# A helical minibinder against a Streptomyces hydrolase

The starting design is a 67-residue minibinder that rests its second and third helices against an alpha/beta fold hydrolase from Streptomyces.

Starting design: SDFDEARRKAEEAAKKITEAKKNFSDKEADKKIRKLIDDFAAATKNLTLTPDQLVDIIHILVLALLN

Target, possibly one domain of the protein: MSTSDWVPEIFEIRRISTNKTNLSVAVGGSGPVLVLLHGWPQTSRAWARVMPDLAERHTVVVPDLRGTGASDRPEAGYTKTNQARDMQGILKELDLPGPVAVAGHDIGAMVALAWAAAYPDDIARLILVDALCQGWVWRRR

Co-folded model of the target and the binder:
């Protein structure tokens, strides 16, 4: 159903209706859930080269953030907290309960941070990468 | 190159992260890991990486952090 042929063989593209939008999400692997959030001006494709290795031990979830890639481009709803709600909706529709690990790059790191701040019980591990202040926040359950 | 330096520093940080998880309690390991990531960030802040190169660095660190 996806017109994209970029995904590694063990991944599939799902189109998820949630939080008043439709989001394109690559999903693959098995094990604890790991969400990968791309930055600007990239899309979920930024993670393509590392997704197979990560999927060996994780269920890897790689969305196009709203307004990017194959996801819908609604006129509003681009606060980082609302994009965190997009992530919650994706996990719910995929029947992937938390808590999850999330790694975010650039604007994806801002979404990951907002997610952990607003919904801390969703996040087991938080990895924020690149931008002026690289860092991470660990949350153990 | 900037990438070679960043990769070397990431691999060094990854080894120390693995050692901290092995050698310290969860609470103390987390404290050390936070410092290791902060030190890595400081040591690489002036390096220029392409987006693809950055993804490779992220891969190294994420593997160490997540087991």
């Amino acid at each position: 159903m996806s017109t994209s042929d970029w995904v590694p063989e063990i991944f599939e593209i799902r189109r998820i209706s949630t939080n008043k939008t439709n989001l394109s999400v690559a999903v693959g692997g098995s094990g604890p859930v790991l969400v990968l959030l791309h930055g600007w001006p990239q899309t979920s494709r930024a993670w393509a080269r590392v997704m197979p290795d990560l999927a060996e031990r994780h269920t890897v979830v790689v969305p196009d953030l709203r307004g990017t890639g194959a996801s819908d481009r609604p006129e509003a709803g681009y606060t980082k907290t609302n994009q965190a709600r997009d992530m919650q909706g994706i996990l719910k529709e995929l029947d992937l309960p938390g808590p999850v690990a999330v790694a975010g790059h650039d604007i994806g790191a801002m979404v990951a941070l907002a997610w952990a701040a607003a919904y801390p019980d969703d996040i087991a591990r938080l990895i924020l990468v690149d931008a002026l202040c690289q860092g991470w926040v660990w949350r153990r359950r | 190159s900037d990438f070679d330096e960043a990769r070397r520093k990431a691999e060094e940080a990854a080894k120390k992260i693995t050692e901290a998880k092995k050698n310290f309690s969860d609470k103390e390991a987390d404290k050390k890991i936070r410092k290791l990531i902060d030190d890595f960030a400081a040591a690489t802040k002036n390096l220029t990486l392409t987006p693809d190169q950055l993804v490779d660095i992220i891969h190294i660190l994420v593997l160490a952090l997540l087991n």

On binder helix 3, V55 and I58 touch target W47, H59 meets target V50 and D53, and D56 forms a salt bridge with target R49. On helix 2, I37 lies against target W136 and D26 pairs with target R140.

All structures and binding outcomes here are computational estimates, and none has been measured. Each variant mutates the current lead, the best binder so far.

## Variant 1

What follows from D to M at position 30 and I to L at position 33?

Predicted affinity decreases sharply. On helix 2, D30 only grazes target W138 and I33 has no steady partner. The variant cannot be placed reliably, and these sparse contacts do not explain the loss.

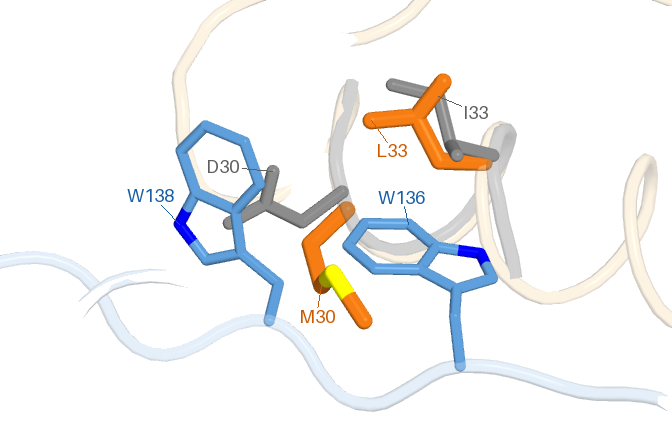
Positions 30 (D to M) and 33 (I to L) overlaid on the earlier pose, with old side chains gray, new ones orange and target W136 and W138 blue. Here and below, any dashes link polar atoms that lie close in one sampled model; some don't hold up in repeat predictions, and the text doesn't count them.

## Variant 2

What about L to E at position 54, I to K at 58 and N to G at 67?

These mutations are predicted to weaken binding, and the pose becomes uncertain. In the lead, binder L54 touches target H105, and I58 touches target W47 and V129. Burying charges on this largely nonpolar surface is probably costly.

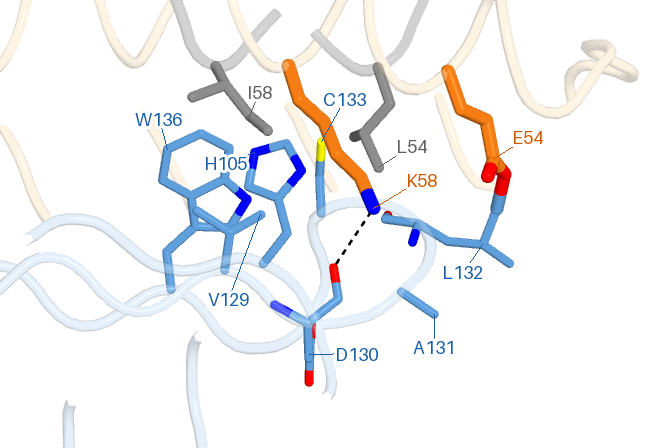
Positions 54 (L to E) and 58 (I to K) near target H105 and V129.

## Variant 3

Does A to T at position 41 matter?

It is predicted to be harmless, but brings no gain and is not kept. This helix 2 residue leaves target Q134 for G135 and hydrogen-bonds to the target W136 backbone. Binder L65 loses its backbone bond to target R125, perhaps cancelling the benefit.

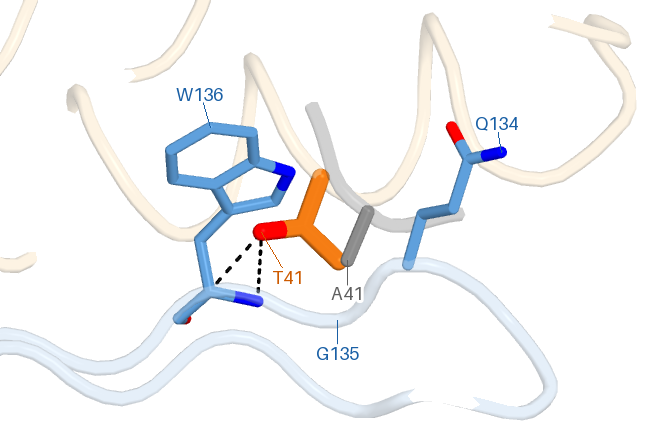
Position 41 (A to T) beside target Q134, G135 and W136.

## Variant 4

How does V to M at position 55 fare?

It is predicted to strengthen binding greatly and becomes the current lead. Valine sits against target W47 and V50, whereas the longer, flexible methionine reaches from helix 3 to target Q42 and A46. The binder shifts, giving D30 salt bridges with target R125 and R140 and bringing I37 onto target W138. This reseating may account for much of the gain.

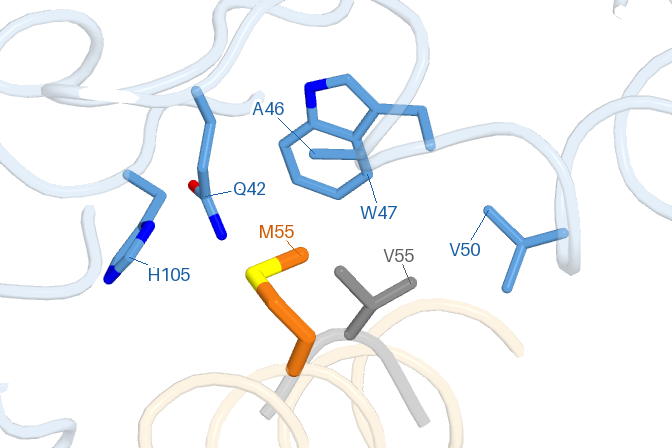
Position 55 (V to M) among target Q42, A46, W47 and V50.

## Variant 5

What does L to H at position 54 do?

Predicted affinity is essentially unchanged, so the lead stays. Both side chains rest on target L132 and C133. Histidine adds a hydrogen bond to the target L132 backbone, without evident benefit.

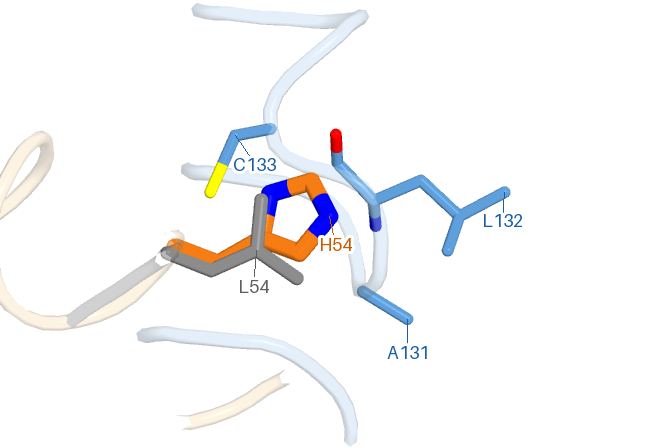
Position 54 (L to H) beside target L132 and C133.

## Variant 6

How do D to S at position 26, D to K at 30 and L to S at 54 combine?

The variant is predicted to bind worse. The aspartates' salt bridges to target R140 disappear, as does the one from D30 to target R125, and S54 scarcely reaches target L132 and C133. Lost charge pairing and looser packing could both contribute.

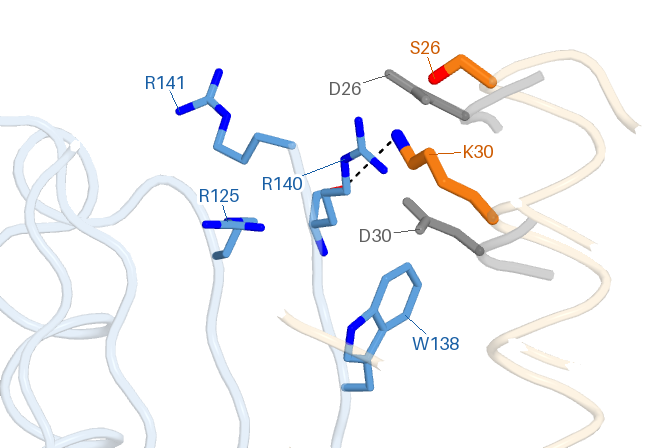
Positions 26 (D to S) and 30 (D to K) near target R125, W138 and R140.

## Variant 7

What comes of I to A at position 37?

Predicted affinity decreases. Isoleucine spans target W136 and W138, while alanine touches only W136. These broad aromatic rings seem to need a larger nonpolar partner on helix 2.

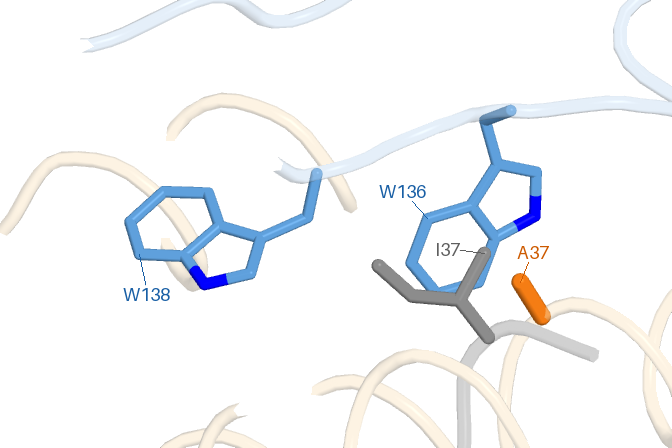
Position 37 (I to A) with target W136 and W138.

## Variant 8

What about D to E at position 30, L to V at 65 and N to F at 67?

The set is predicted to be very harmful and yields no dependable pose. Glutamate keeps the charge but may be too long for D30's bonds to target R125, W138 and R140. Valine may fall short of L65's partners, target I127 and W138. No single cause is isolated.

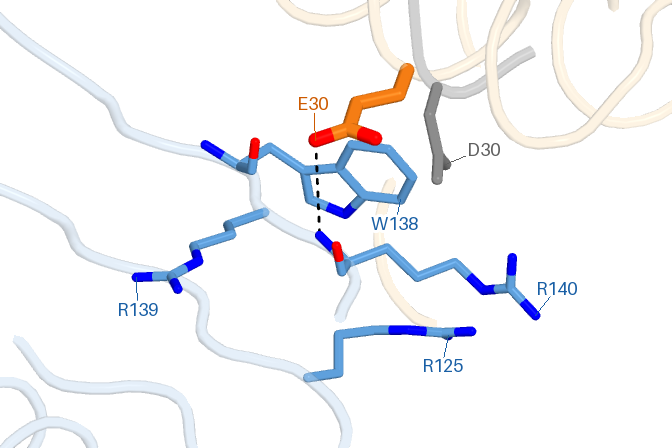
Position 30 (D to E) near target R125, W138 and R140.

## Variant 9

What happens with D to W at position 26 and I to W at 33?

Predicted affinity decreases steeply, and the binder's placement is unclear. In the lead, D26 pairs with target R140 and I33 touches target W138. The tryptophans remove a charge and may crowd this part of helix 2.

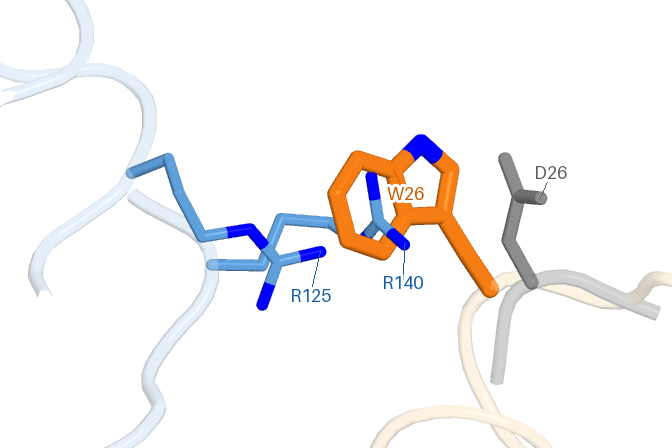
Position 26 (D to W) overlaid on the earlier pose near target R125 and R140.

## Variant 10

How do R to V at position 34, I to V at 58 and H to V at 59 fare?

They are predicted to weaken binding greatly. Valine side chains cannot replace the hydrogen bonds from R34 and H59 to the target backbone at W138 and A46. Position 58 also loses target C133 and W136. Any of these losses could matter.

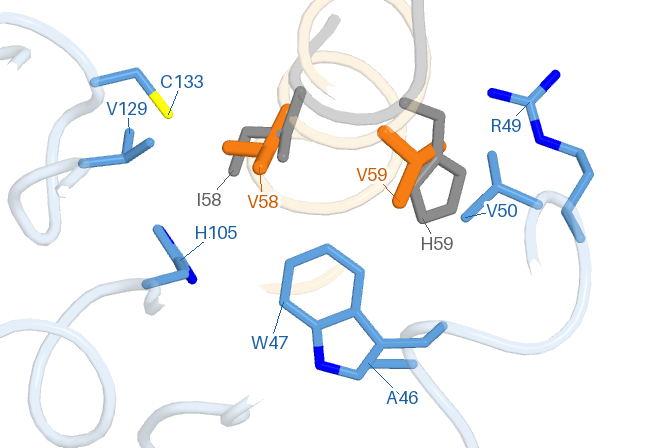
Positions 58 (I to V) and 59 (H to V) near target A46, W47 and C133.

## Variant 11

What is the effect of D to N at position 30 with L to A at 63?

The variant is predicted to bind much worse, with no trustworthy pose. Asparagine lacks the charge that D30 offers target R125 and R140. Alanine is probably too small to cover target V50, D53 and L54 as binder L63 does.

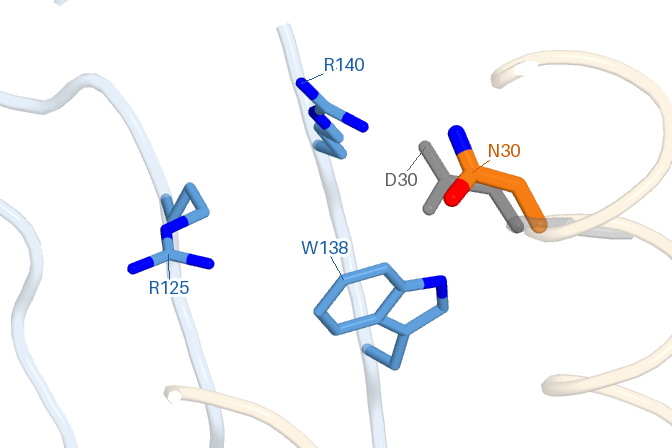
Position 30 (D to N) with target R125, W138 and R140.

## Variant 12

What does N to D at position 67 do?

It is predicted to be very harmful. The binder's last residue only brushes target D53, L54 and R57, and afterwards just R57. Repulsion from target D53 is plausible, and binder D30 loses its bridge to target R125, but the local contacts hardly explain so large an effect.

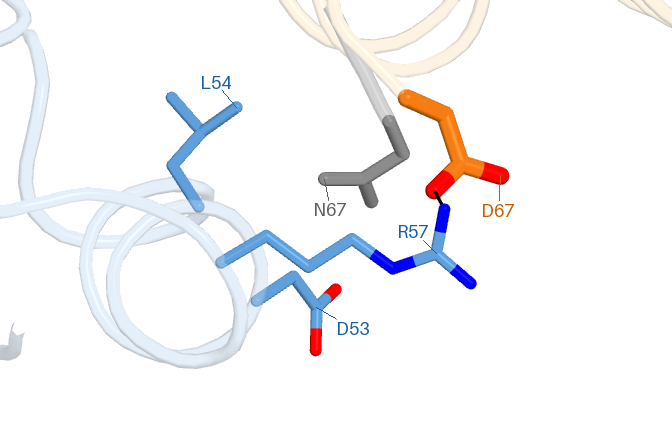
Position 67 (N to D) near target D53, L54 and R57.

## Variant 13

How does H to M at position 59 turn out?

Predicted affinity decreases greatly. Methionine keeps contact with target R49 and V50 and adds W47, but loses the hydrogen bond to the target A46 backbone. That polar anchor appears to matter more than extra packing.

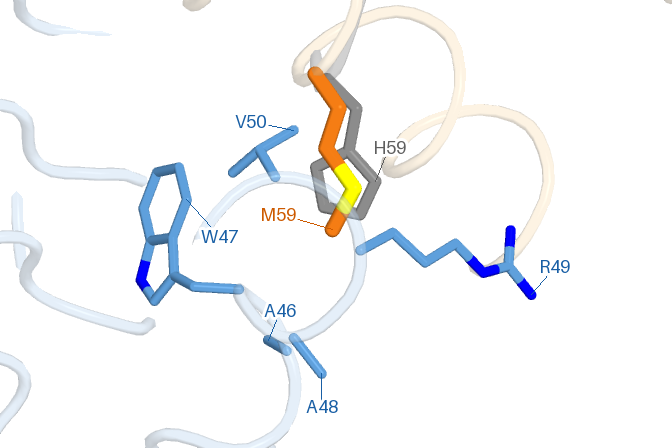
Position 59 (H to M) among target A46, W47, R49 and V50.

## Variant 14

What follows from I to L at position 37 and L to H at 54?

The pair is predicted to bind much better and becomes the current lead. H54 stays on target L132 and C133. L37 keeps target W136 but leaves W138, which binder D30 now rests against. Since H54 alone changes little in variant 5, leucine seems decisive, at least alongside histidine. Its different branching may let helix 2 settle better.

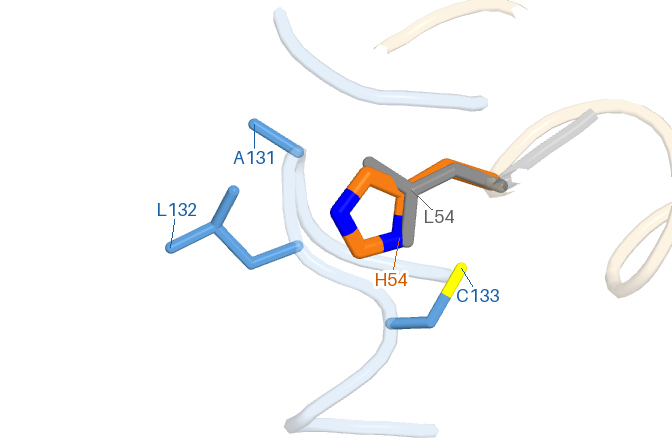
Position 54 (L to H) with target A131, L132 and C133.

## Variant 15

What about L to F at position 37 and I to Q at 58?

They are predicted to weaken binding severely, leaving the pose unresolved. Glutamine puts a polar amide where I58 nestles among target W47, H105, V129 and C133, probably a poor match. Phenylalanine may also be too bulky beside target W136.

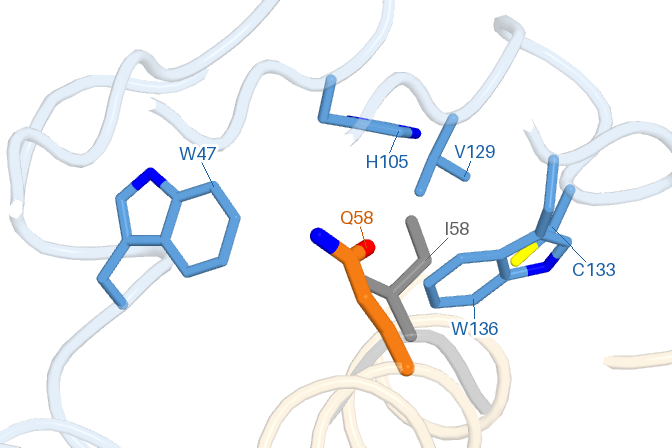
Position 58 (I to Q) among target W47, H105, V129 and C133.

## Variant 16

How do D to E at position 26, R to Q at 34 and N to I at 67 combine?

They are predicted to be helpful, and all three enter the current lead. The longer E26 still touches target R140 and gains a salt bridge to target R125. Q34 hydrogen-bonds to the target backbone at W136 as well as W138. I67 settles against target L54 and R57, which asparagine only skims. Each could contribute.

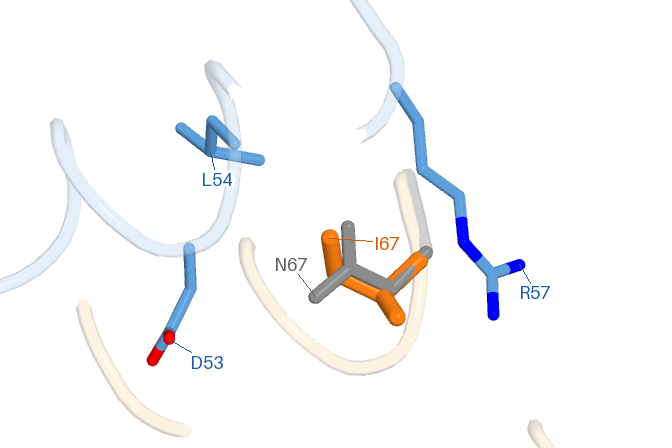
Position 67 (N to I) beside target D53, L54 and R57.

## Variant 17

What happens with K to V at position 45, L to D at 61 and L to F at 63?

Predicted affinity decreases sharply, and no reliable pose emerges. In the lead, loop residue K45 touches target Q134, L61 covers target W136, and L63 meets target V50 and L54. A charge against tryptophan is a likely cost, though the other mutations may share the blame.

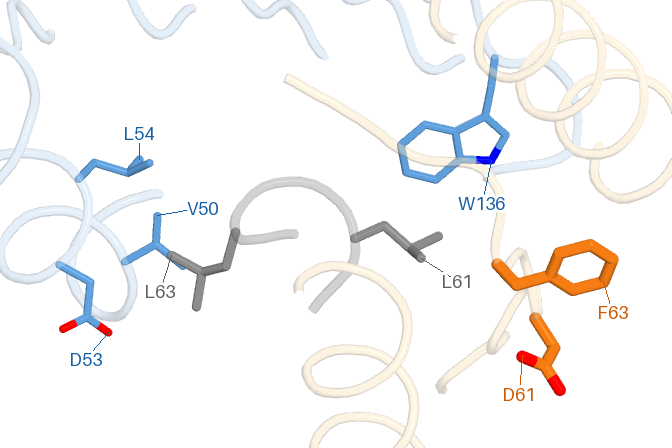
Positions 61 (L to D) and 63 (L to F) overlaid on the earlier pose near target V50, L54 and W136.

## Variant 18

What comes of P to H at position 51 and H to Q at 59?

The variant is predicted to bind worse. Position 51 on helix 3 makes only glancing contact either way. Q59 stays against target R49 and V50 but lacks the bond to the target A46 backbone, again suggesting that this anchor matters.

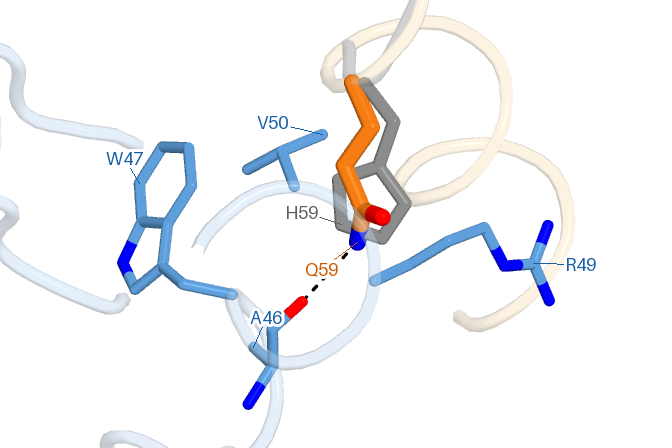
Position 59 (H to Q) near target A46, R49 and V50.

## The resulting design

Variant 16 is the best overall and is predicted to bind far better than the start. It carries M55 from variant 4, L37 and H54 from variant 14, and its own E26, Q34 and I67.

Final sequence: SDFDEARRKAEEAAKKITEAKKNFSEKEADKKIQKLLDDFAAATKNLTLTPDQHMDIIHILVLALLI

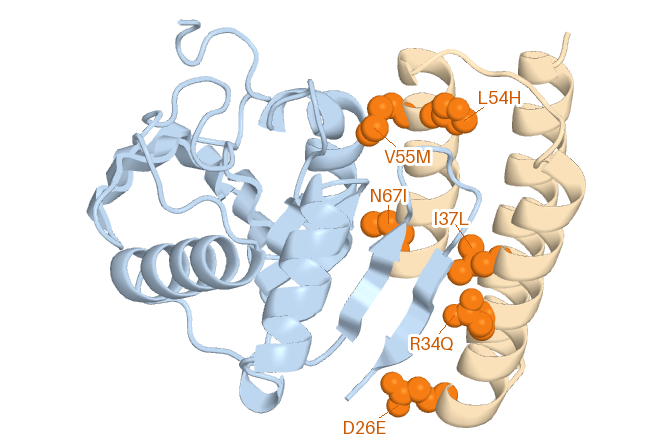
The final complex, with the target pale blue, the binder pale orange and side chains that differ from the start as orange spheres.

## What this target wants

On binder helix 3, the predictions favor a mostly nonpolar face: a long methionine at 55, isoleucine at 58 against target W47 and V129, and leucines at 61, 63 and 65. Histidine at 59 anchors the helix to the target backbone, D56 pairs with target R49, and position 54 accepts histidine or leucine.

On helix 2, they favor acidic residues at 26 and 30 facing target R125 and R140, leucine at 37 against target W136, and a hydrogen-bonding side chain at 34. Isoleucine suits the terminal position 67, although its support, like that for 26, 30, 34, 58 and the helix 3 leucines, comes from combined mutations.

The predictions argue most directly against replacing H59, shrinking 37 to alanine or placing aspartate at 67. They also disfavor combinations that replace D30, add bulky aromatics to helix 2, or put polar or charged side chains at 58 or 61.